The target is a glycosyltransferase family 9 protein from Proteus mirabilis, possibly just one domain of it.

Target sequence: MPNALINKHIIGLQLQSFPAKAYRDWPIEHFLQLAKQIMTHDEQAYFLLLGGKESQQVAIELAKKIGTEHCLALAGQVSMRENAAIMAHLSLYIGVDTGPTHLAGALGIPMVAMYHSYHPGCYLAPLQHSCCHIIQHPIALADASREDSMSDISVANVWHAVSDILNGIKVKQ

The starting design is a three-helix minibinder of 74 residues: MLSLEERIDELAEEVRELASPRLARRLDSSVKVYKKQIRRFEDSSVDSEEVWWDFDEAEDEFFEVVHEILKESR

The two are predicted to dock like this:
């Protein structure tokens, strides 16, 4: 970890899943609004923007909007093994239904994971992880459609889960 | 708590009784592939984005079959 990050709360944002099935992804504008809200409440917040090569341009654009002094676009810049090493240093992981989210769970990282109606978190999330906040799209599996939008998971709902984790970090010091 | 593989087996078992013979065979195949990709993903010796893509694709196929079974059973 760079020395500049030693006193920071390092927050990983897993931006996208599988490009052909992007309906599982949370809107980039929602990630931006969440990052802004986190920065308002945590001066030590620093964001790592994660993903594969398919997310590289999106991550660069998001980093500019957040402010490059507060985040680093790593999507498409690191190997799977390097990504795992980086993830082990996260204070908080925020992600969607994708392979890296399972890795965060296996590493025991405090996390918020968001699941589309078509792919329920009760089957997919790392349930053995005590600090994993699951945010489920409100439509039930039996009524689900690929056309259901992840935008239905509001920034406020994700923020409530994030704030619980961040407050726990502060209390534990 | 159940592992990911165990929870996938549980869901598959729940919906299998509703499936036509064709969809039951497709379901069984999708579970087999998904478990292979879960194990491959957990193997830290593999250092490729292709592993992430194959893992996500196997999940997608599994849930597609589940949804097709649920749709046909109505």
């Amino acid at each position: 970890m760079p020395n500049a990050l030693i006193n920071k709360h390092i927050i990983g944002l897993q931006l996208q899943s599988f490009p052909a099935k992007a309906y599982r992804d949370w809107p980039i504008e929602h990630f931006l609004q969440l990052a802004k809200q986190i920065m308002t409440h945590d001066e030590q917040a620093y964001f790592l923007l994660l993903g594969g090569k398919e997310s590289q341009q999106v991550a660069i654009e998001l980093a500019k909007k957040i402010g490059t002094e507060h985040c680093l676009a790593l999507a498409g810049q690191v190997s799977m093994r390097e990504n795992a090493a980086i993830m082990a240093h996260l204070s908080l992981y925020i992600g969607v239904d994708t392979g890296p989210t399972h890795l965060a769970g296996a590493l025991g990282i405090p996390m918020v994971a968001m699941y589309h109606s078509y792919h329920p978190g009760c089957y997919l999330a790392p349930l053995q992880h005590s600090c994993c906040h699951i945010i489920q799209h409100p439509i039930a599996l039996a009524d689900a459609s690929r056309e259901d939008s992840m935008s239905d998971i509001s920034v406020a709902n994700v923020w409530h889960a994030v704030s619980d984790i961040l407050n726990g970090i502060k209390v534990k010091q | 708590m159940l592992s990911l593989e165990e929870r996938i087996d549980e869901l598959a078992e729940e919906v299998r009784e509703l499936a036509s013979p064709r969809l039951a065979r497709r379901l069984d195949s999708s579970v087999k592939v998904y478990k292979k990709q879960i194990r491959r993903f957990e193997d830290s010796s593999v250092d490729s984005e292709e592993v992430w893509w194959d893992f996500d694709e196997a999940e997608d196929e599994f849930f597609e079959v589940v949804h097709e079974i649920l749709k046909e059973s109505r």

The site combines helices and loops. It includes the target's Phe18 to Arg24, Met80 and Arg81, Asp97 to His102, and Tyr118 to Gln128, mixing hydrophobic surfaces with charged groups. All structures and binding outcomes here come from computation, and nothing has been measured. Each variant mutates the best binder so far, called the baseline, and is compared with it.

## Variant 1: M1K/R7K/E64A

The binder's Met1 rests on target Leu127 and Gln128, its Arg7 hydrogen-bonds to the backbone of target Tyr123 and Ala125, and its Glu64 engages target Tyr118 and Arg146. With M1K/R7K/E64A, predicted affinity is far lower. Lys7 still lies against Tyr123 but makes neither backbone bond, Ala64 cannot form the polar pairs, and Lys1 has no stable partner. Any of these losses could contribute.

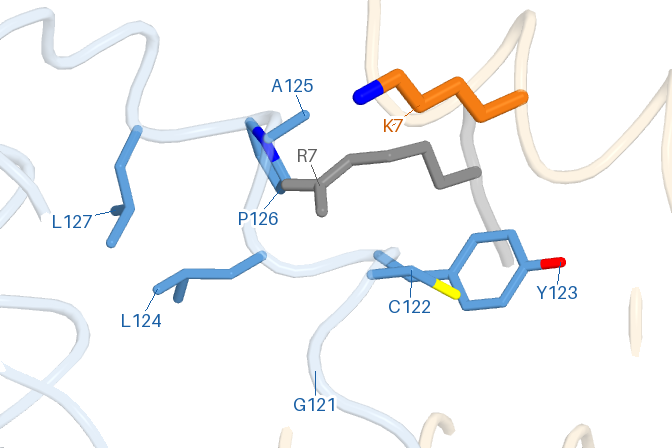
R7K beside target Tyr123, Ala125 and Leu127, with the old side chain gray, the new one orange and target residues blue. Here and below, any dashes link polar atoms that lie close in one sampled model; the text counts only contacts that most of the models share.

## Variant 2: L11M/F41Q/R74D

Binder Leu11 contacts target Tyr123, Phe41 covers target Gly99, and Arg74 bonds to the target backbone at Ala142. L11M/F41Q/R74D comes out far behind in the prediction. The complex cannot be modelled reliably, so the cause stays open.

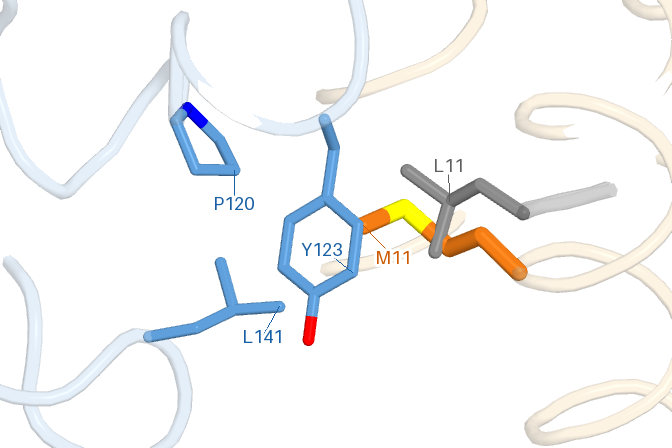
L11M with target Pro120, Tyr123 and Leu141.

## Variant 3: E49L/V51G/D60E

On the binder's third helix, Glu49 bonds to the backbone of target Lys53, Val51 has no persistent contact, and Asp60 engages target Lys21, Tyr23 and Arg146. E49L/V51G/D60E is a much poorer predicted binder. Leu49 loses the backbone bond, while Glu60 keeps its bonds to Tyr23 and Arg146. The lost bond, or a helix loosened by glycine, may be responsible.

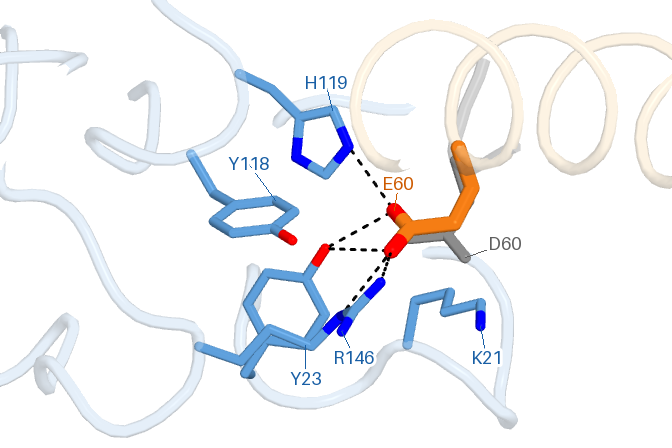
D60E among target Lys21, Tyr23 and Arg146.

## Variant 4: L2G

Binder Leu2, in the N-terminal loop, only grazes target Gln128. L2G is predicted to diminish binding. Gly2 grazes the same residue, so local contacts offer no explanation, although binder Gln-like or charged partners are not involved here and a more flexible terminus is one possibility.

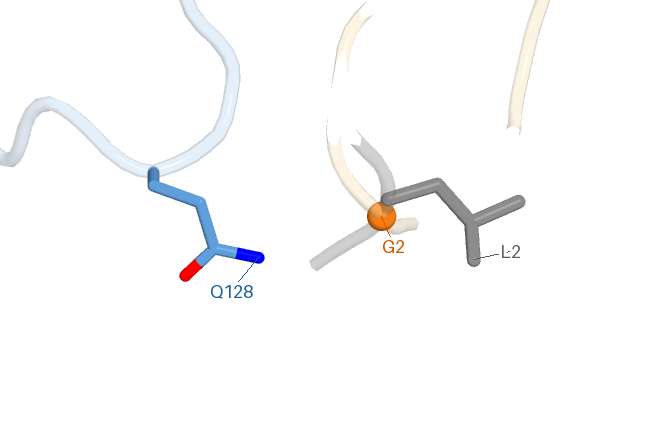
L2G near target Gln128.

## Variant 5: Y34F

Tyr34, on the binder's second helix, just reaches target Leu124. Y34F comes out ahead in the prediction and becomes the baseline. Phe34 now packs against Leu124, and binder Phe63 gains contact with target Tyr123. Removing the hydroxyl probably suits the nonpolar neighbor.

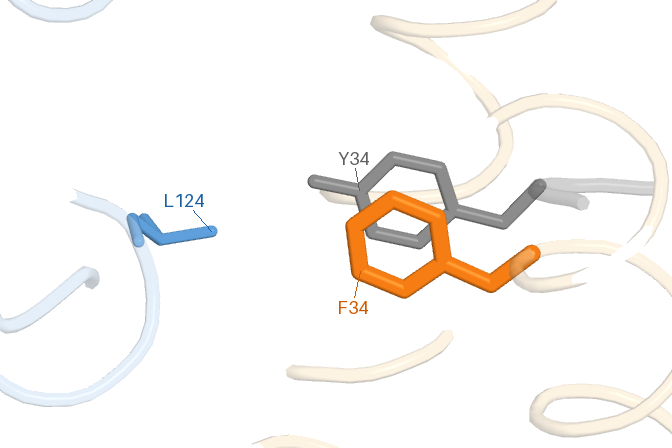
Y34F next to target Leu124.

## Variant 6: S3P/D60E/F63M

Binder Ser3 skims target Gln128, Asp60 contacts target Lys21 and Arg146, and Phe63 sits on target His119, Pro120, Tyr123 and Leu124. S3P/D60E/F63M is a better predicted binder, and all three mutations are carried forward. The longer Glu60 adds hydrogen bonds to Tyr23 and His119, Met63 keeps the ring's contacts except Tyr123, and Pro3 stays peripheral. Greater reach and flexibility may help, but this variant cannot apportion the credit.

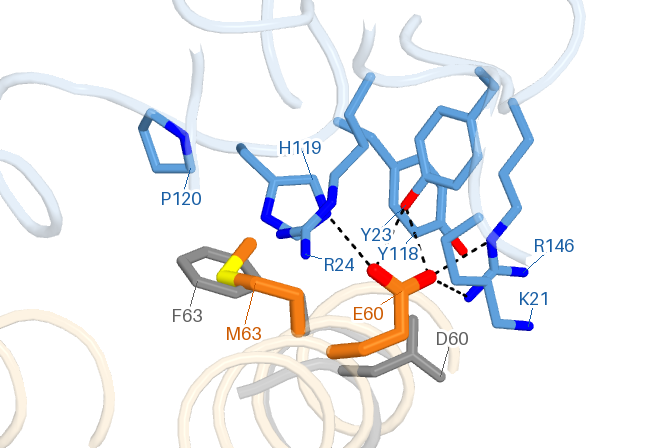
D60E and F63M with target Lys21, Tyr23, His119, Pro120 and Arg146.

## Variant 7: E14M/E49D/D56S

Binder Glu14 bonds to target Tyr123, and Glu49 to the backbone of target Lys53. Binder Asp56 pairs with target Arg24 and hydrogen-bonds to Thr98 and the backbone of Phe18 and Gly99. Predicted affinity is much lower for E14M/E49D/D56S. All these bonds disappear. Serine is short and uncharged, which makes the collapse of the Asp56 network a likely, though not isolated, cause.

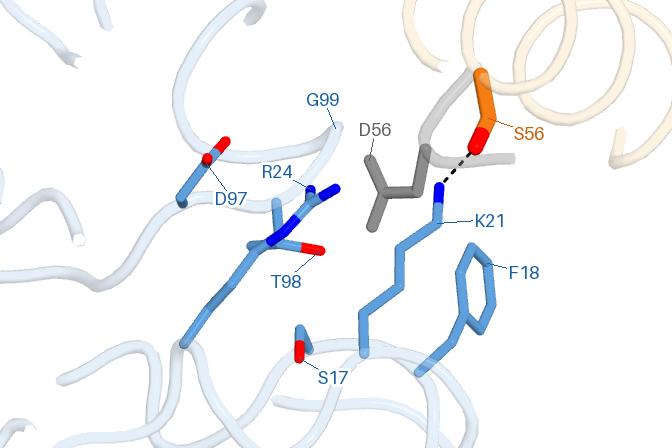
D56S amid target Phe18, Arg24, Thr98 and Gly99.

## Variant 8: E10M/E14N/S44G

Binder Glu10 brushes target Tyr123, Glu14 hydrogen-bonds to it, and Ser44 lies at the fringe of target Arg81. E10M/E14N/S44G leaves predicted affinity about level, so the baseline stands. Met10 packs on the tyrosine, Asn14 preserves the bond, and Gly44 remains marginal. A neutral amide seems able to serve at position 14.

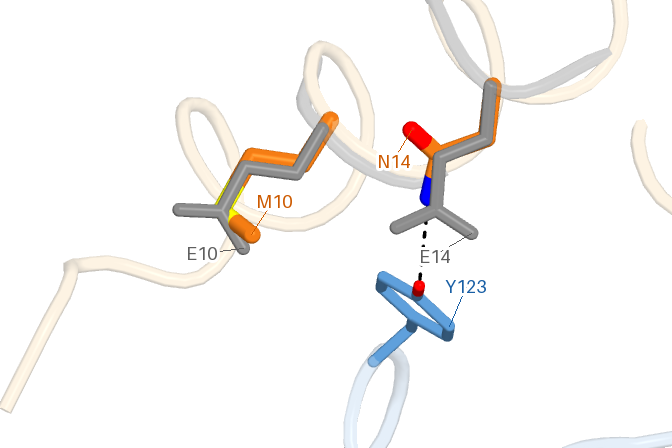
E14N and E10M beside target Tyr123.

## Variant 9: R7L/E60Q/R74I

Binder Arg7 bonds to target Tyr123, Ala125 and Gln128, Glu60 to target Tyr23, His119 and Arg146, and Arg74 to target Ala142. R7L/E60Q/R74I falls far behind in the prediction, and no dependable binding geometry emerges. Leucine and isoleucine side chains cannot donate hydrogen bonds, a plausible cost. As in variant 1, a large predicted loss accompanies replacing Arg7, again alongside other mutations.

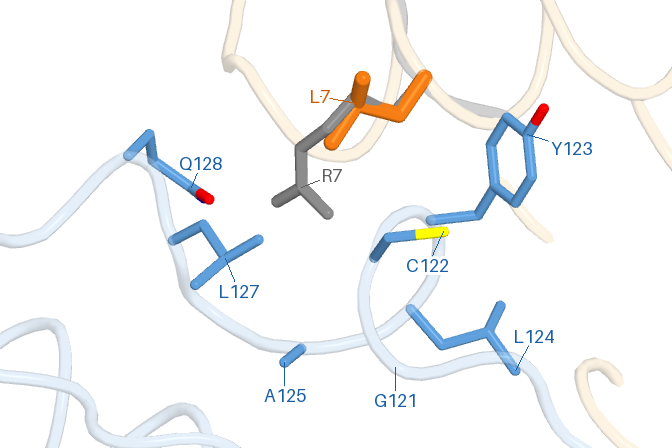
R7L, with the variant laid onto the earlier design's pose, near target Tyr123, Ala125 and Gln128.

## Variant 10: M63F

Binder Met63 nestles against target His119, Pro120 and Leu124. M63F, which restores the original residue, is predicted to diminish binding sharply. Phe63 touches the same three residues, but binder Glu64 loses its bond to target Tyr118, and contacts farther off weaken. The rigid ring may shift the helix where methionine adapts, suggesting that F63M contributed in variant 6.

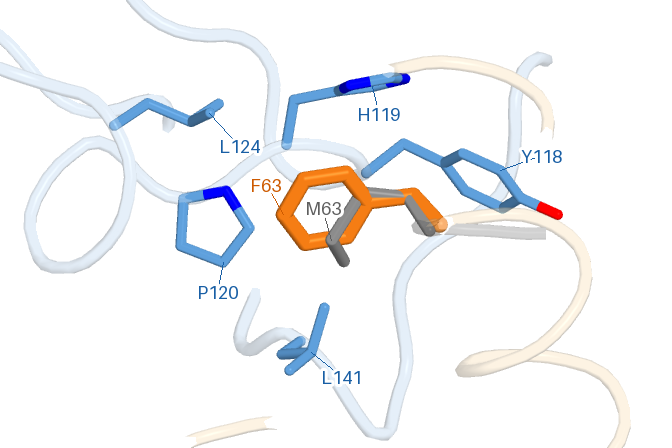
M63F against target His119, Pro120 and Leu124.

## Variant 11: L4Y

Leu4, on the binder's first helix, packs against target His102 and Leu124. L4Y is a poorer predicted binder. Tyr4 retains both contacts and even adds a bond to the Leu124 backbone, so its own contacts do not explain the decline. The larger, more polar ring may simply fit less well.

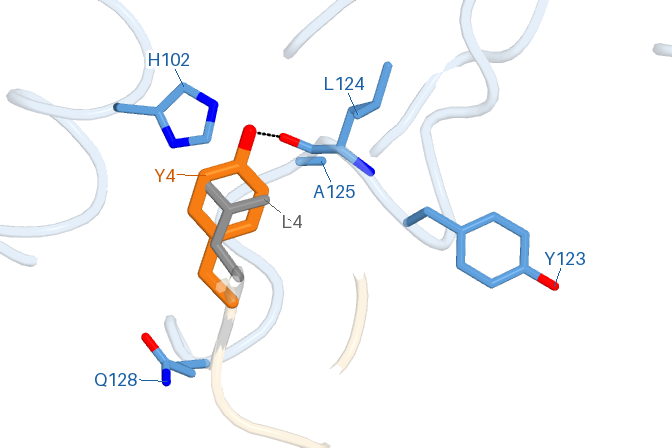
L4Y with target His102 and Leu124.

## Variant 12: L2R/E14D/E49V

Binder Leu2 is at the edge of target Gln128, Glu14 bonds to target Tyr123, and Glu49 contacts target Gly52 and the Lys53 backbone. L2R/E14D/E49V comes out behind in the prediction. Asp14 keeps its bond, but Arg2 and Val49 find no lasting partners. Leucine, aspartate and valine have now each lost the Lys53 bond, hinting that position 49 needs both length and a polar tip.

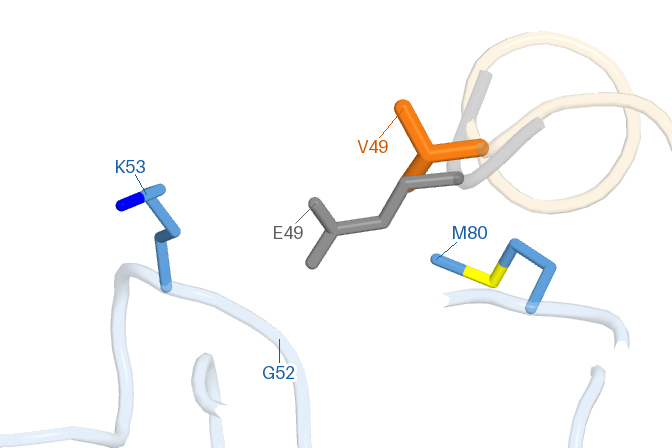
E49V near target Gly52 and Lys53.

## Variant 13: E60L

Binder Glu60 hydrogen-bonds to target Tyr23 and His119 and forms a salt bridge with Arg146. With E60L, predicted affinity is essentially unchanged, and the baseline is kept. Leu60 gives up those bonds but packs against Tyr23 and Arg24. Nonpolar contact apparently compensates, perhaps because a charged group pays a price for shedding water.

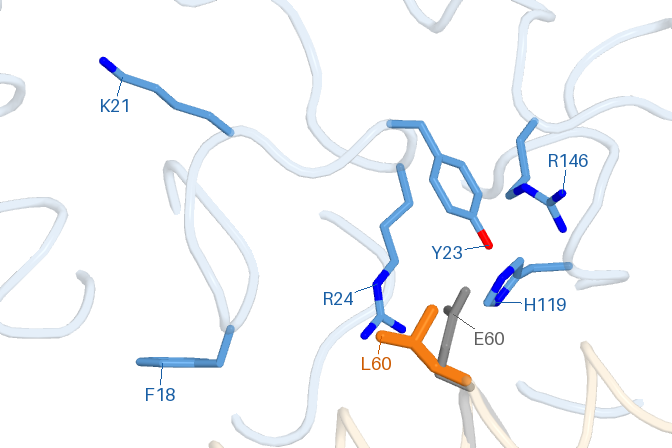
E60L among target Tyr23, Arg24, His119 and Arg146.

## Variant 14: L70D

Leu70, late in the binder's third helix, touches target Leu141. Predicted affinity is lower with L70D. Asp70 makes no consistent contact, and binder Glu14 loses its bond to target Tyr123. A short, charged side chain is probably a poor substitute in this leucine pair.

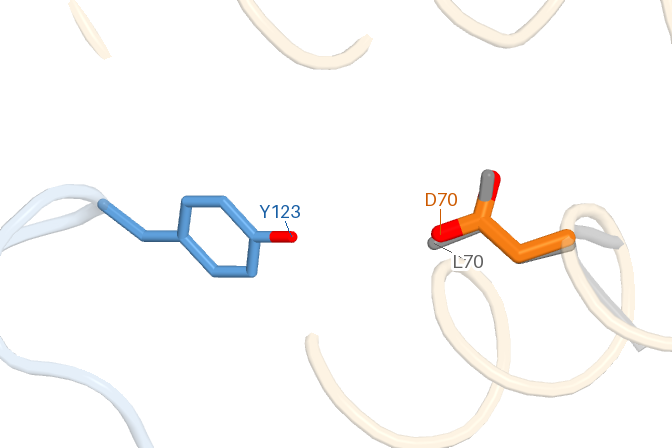
L70D, with the old binder laid onto the new pose, and target Tyr123.

## Variant 15: M1S/E59Q/E64D

Binder Met1 lies on target Leu127 and Gln128, and Glu64 engages target Tyr118 and Arg146. Binder Glu59 pairs with target Arg24 but also sits close to the like-charged Asp97. M1S/E59Q/E64D is predicted to boost binding and becomes the baseline. Gln59 gives up the salt bridge and hydrogen-bonds to Asp97 and His119, Asp64 keeps both partners, and Ser1 retains Leu127. Turning repulsion into a hydrogen bond is the likeliest reason, though the mutations are not separated.

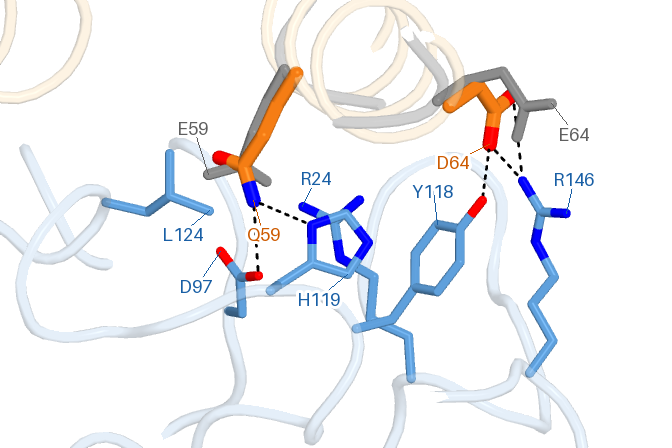
E59Q and E64D with target Arg24, Asp97, Tyr118, His119 and Arg146.

## What the target favors

The best design overall is variant 15, which carries M1S/S3P/Y34F/E59Q/D60E/F63M/E64D. It is a far better predicted binder than the start, with a confidently modelled interface.

Final sequence: SLPLEERIDELAEEVRELASPRLARRLDSSVKVFKKQIRRFEDSSVDSEEVWWDFDEAQEEFMDVVHEILKESR

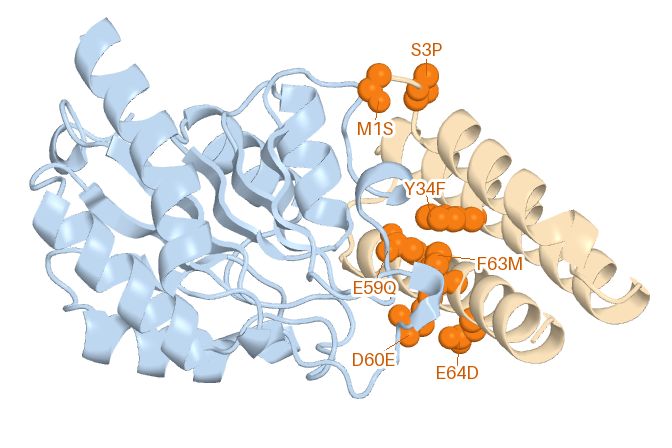
The final complex, with the target pale blue, the binder pale orange and side chains that differ from the start as orange spheres.

The predictions favor polar side chains matched to their partners: binder Arg7 for the target backbone around Tyr123, Glu49 for the Lys53 backbone, Asp56 for Thr98 and Gly99, neutral Gln59 beside Asp97, and an acid at 64 for Tyr118 and Arg146. Evidence for these comes from combined mutations. Position 60 accepts either glutamate or leucine.

Single mutations support nonpolar binder residues around target Leu124, namely Leu4, Phe34 and flexible Met63, along with Leu70 near target Leu141. Binder Trp52, Trp53 and Phe55 cover target Met80, Phe18 and His102, while Asp47 pairs with target Arg81 and His67 with Tyr118, but none of these is varied.

The predictions argue against phenylalanine at binder position 63, tyrosine at 4, glycine at 2 and aspartate at 70. More tentatively, they discourage an acid facing target Asp97 and any mutation that removes the backbone hydrogen bonds of binder residues 7, 49 or 56.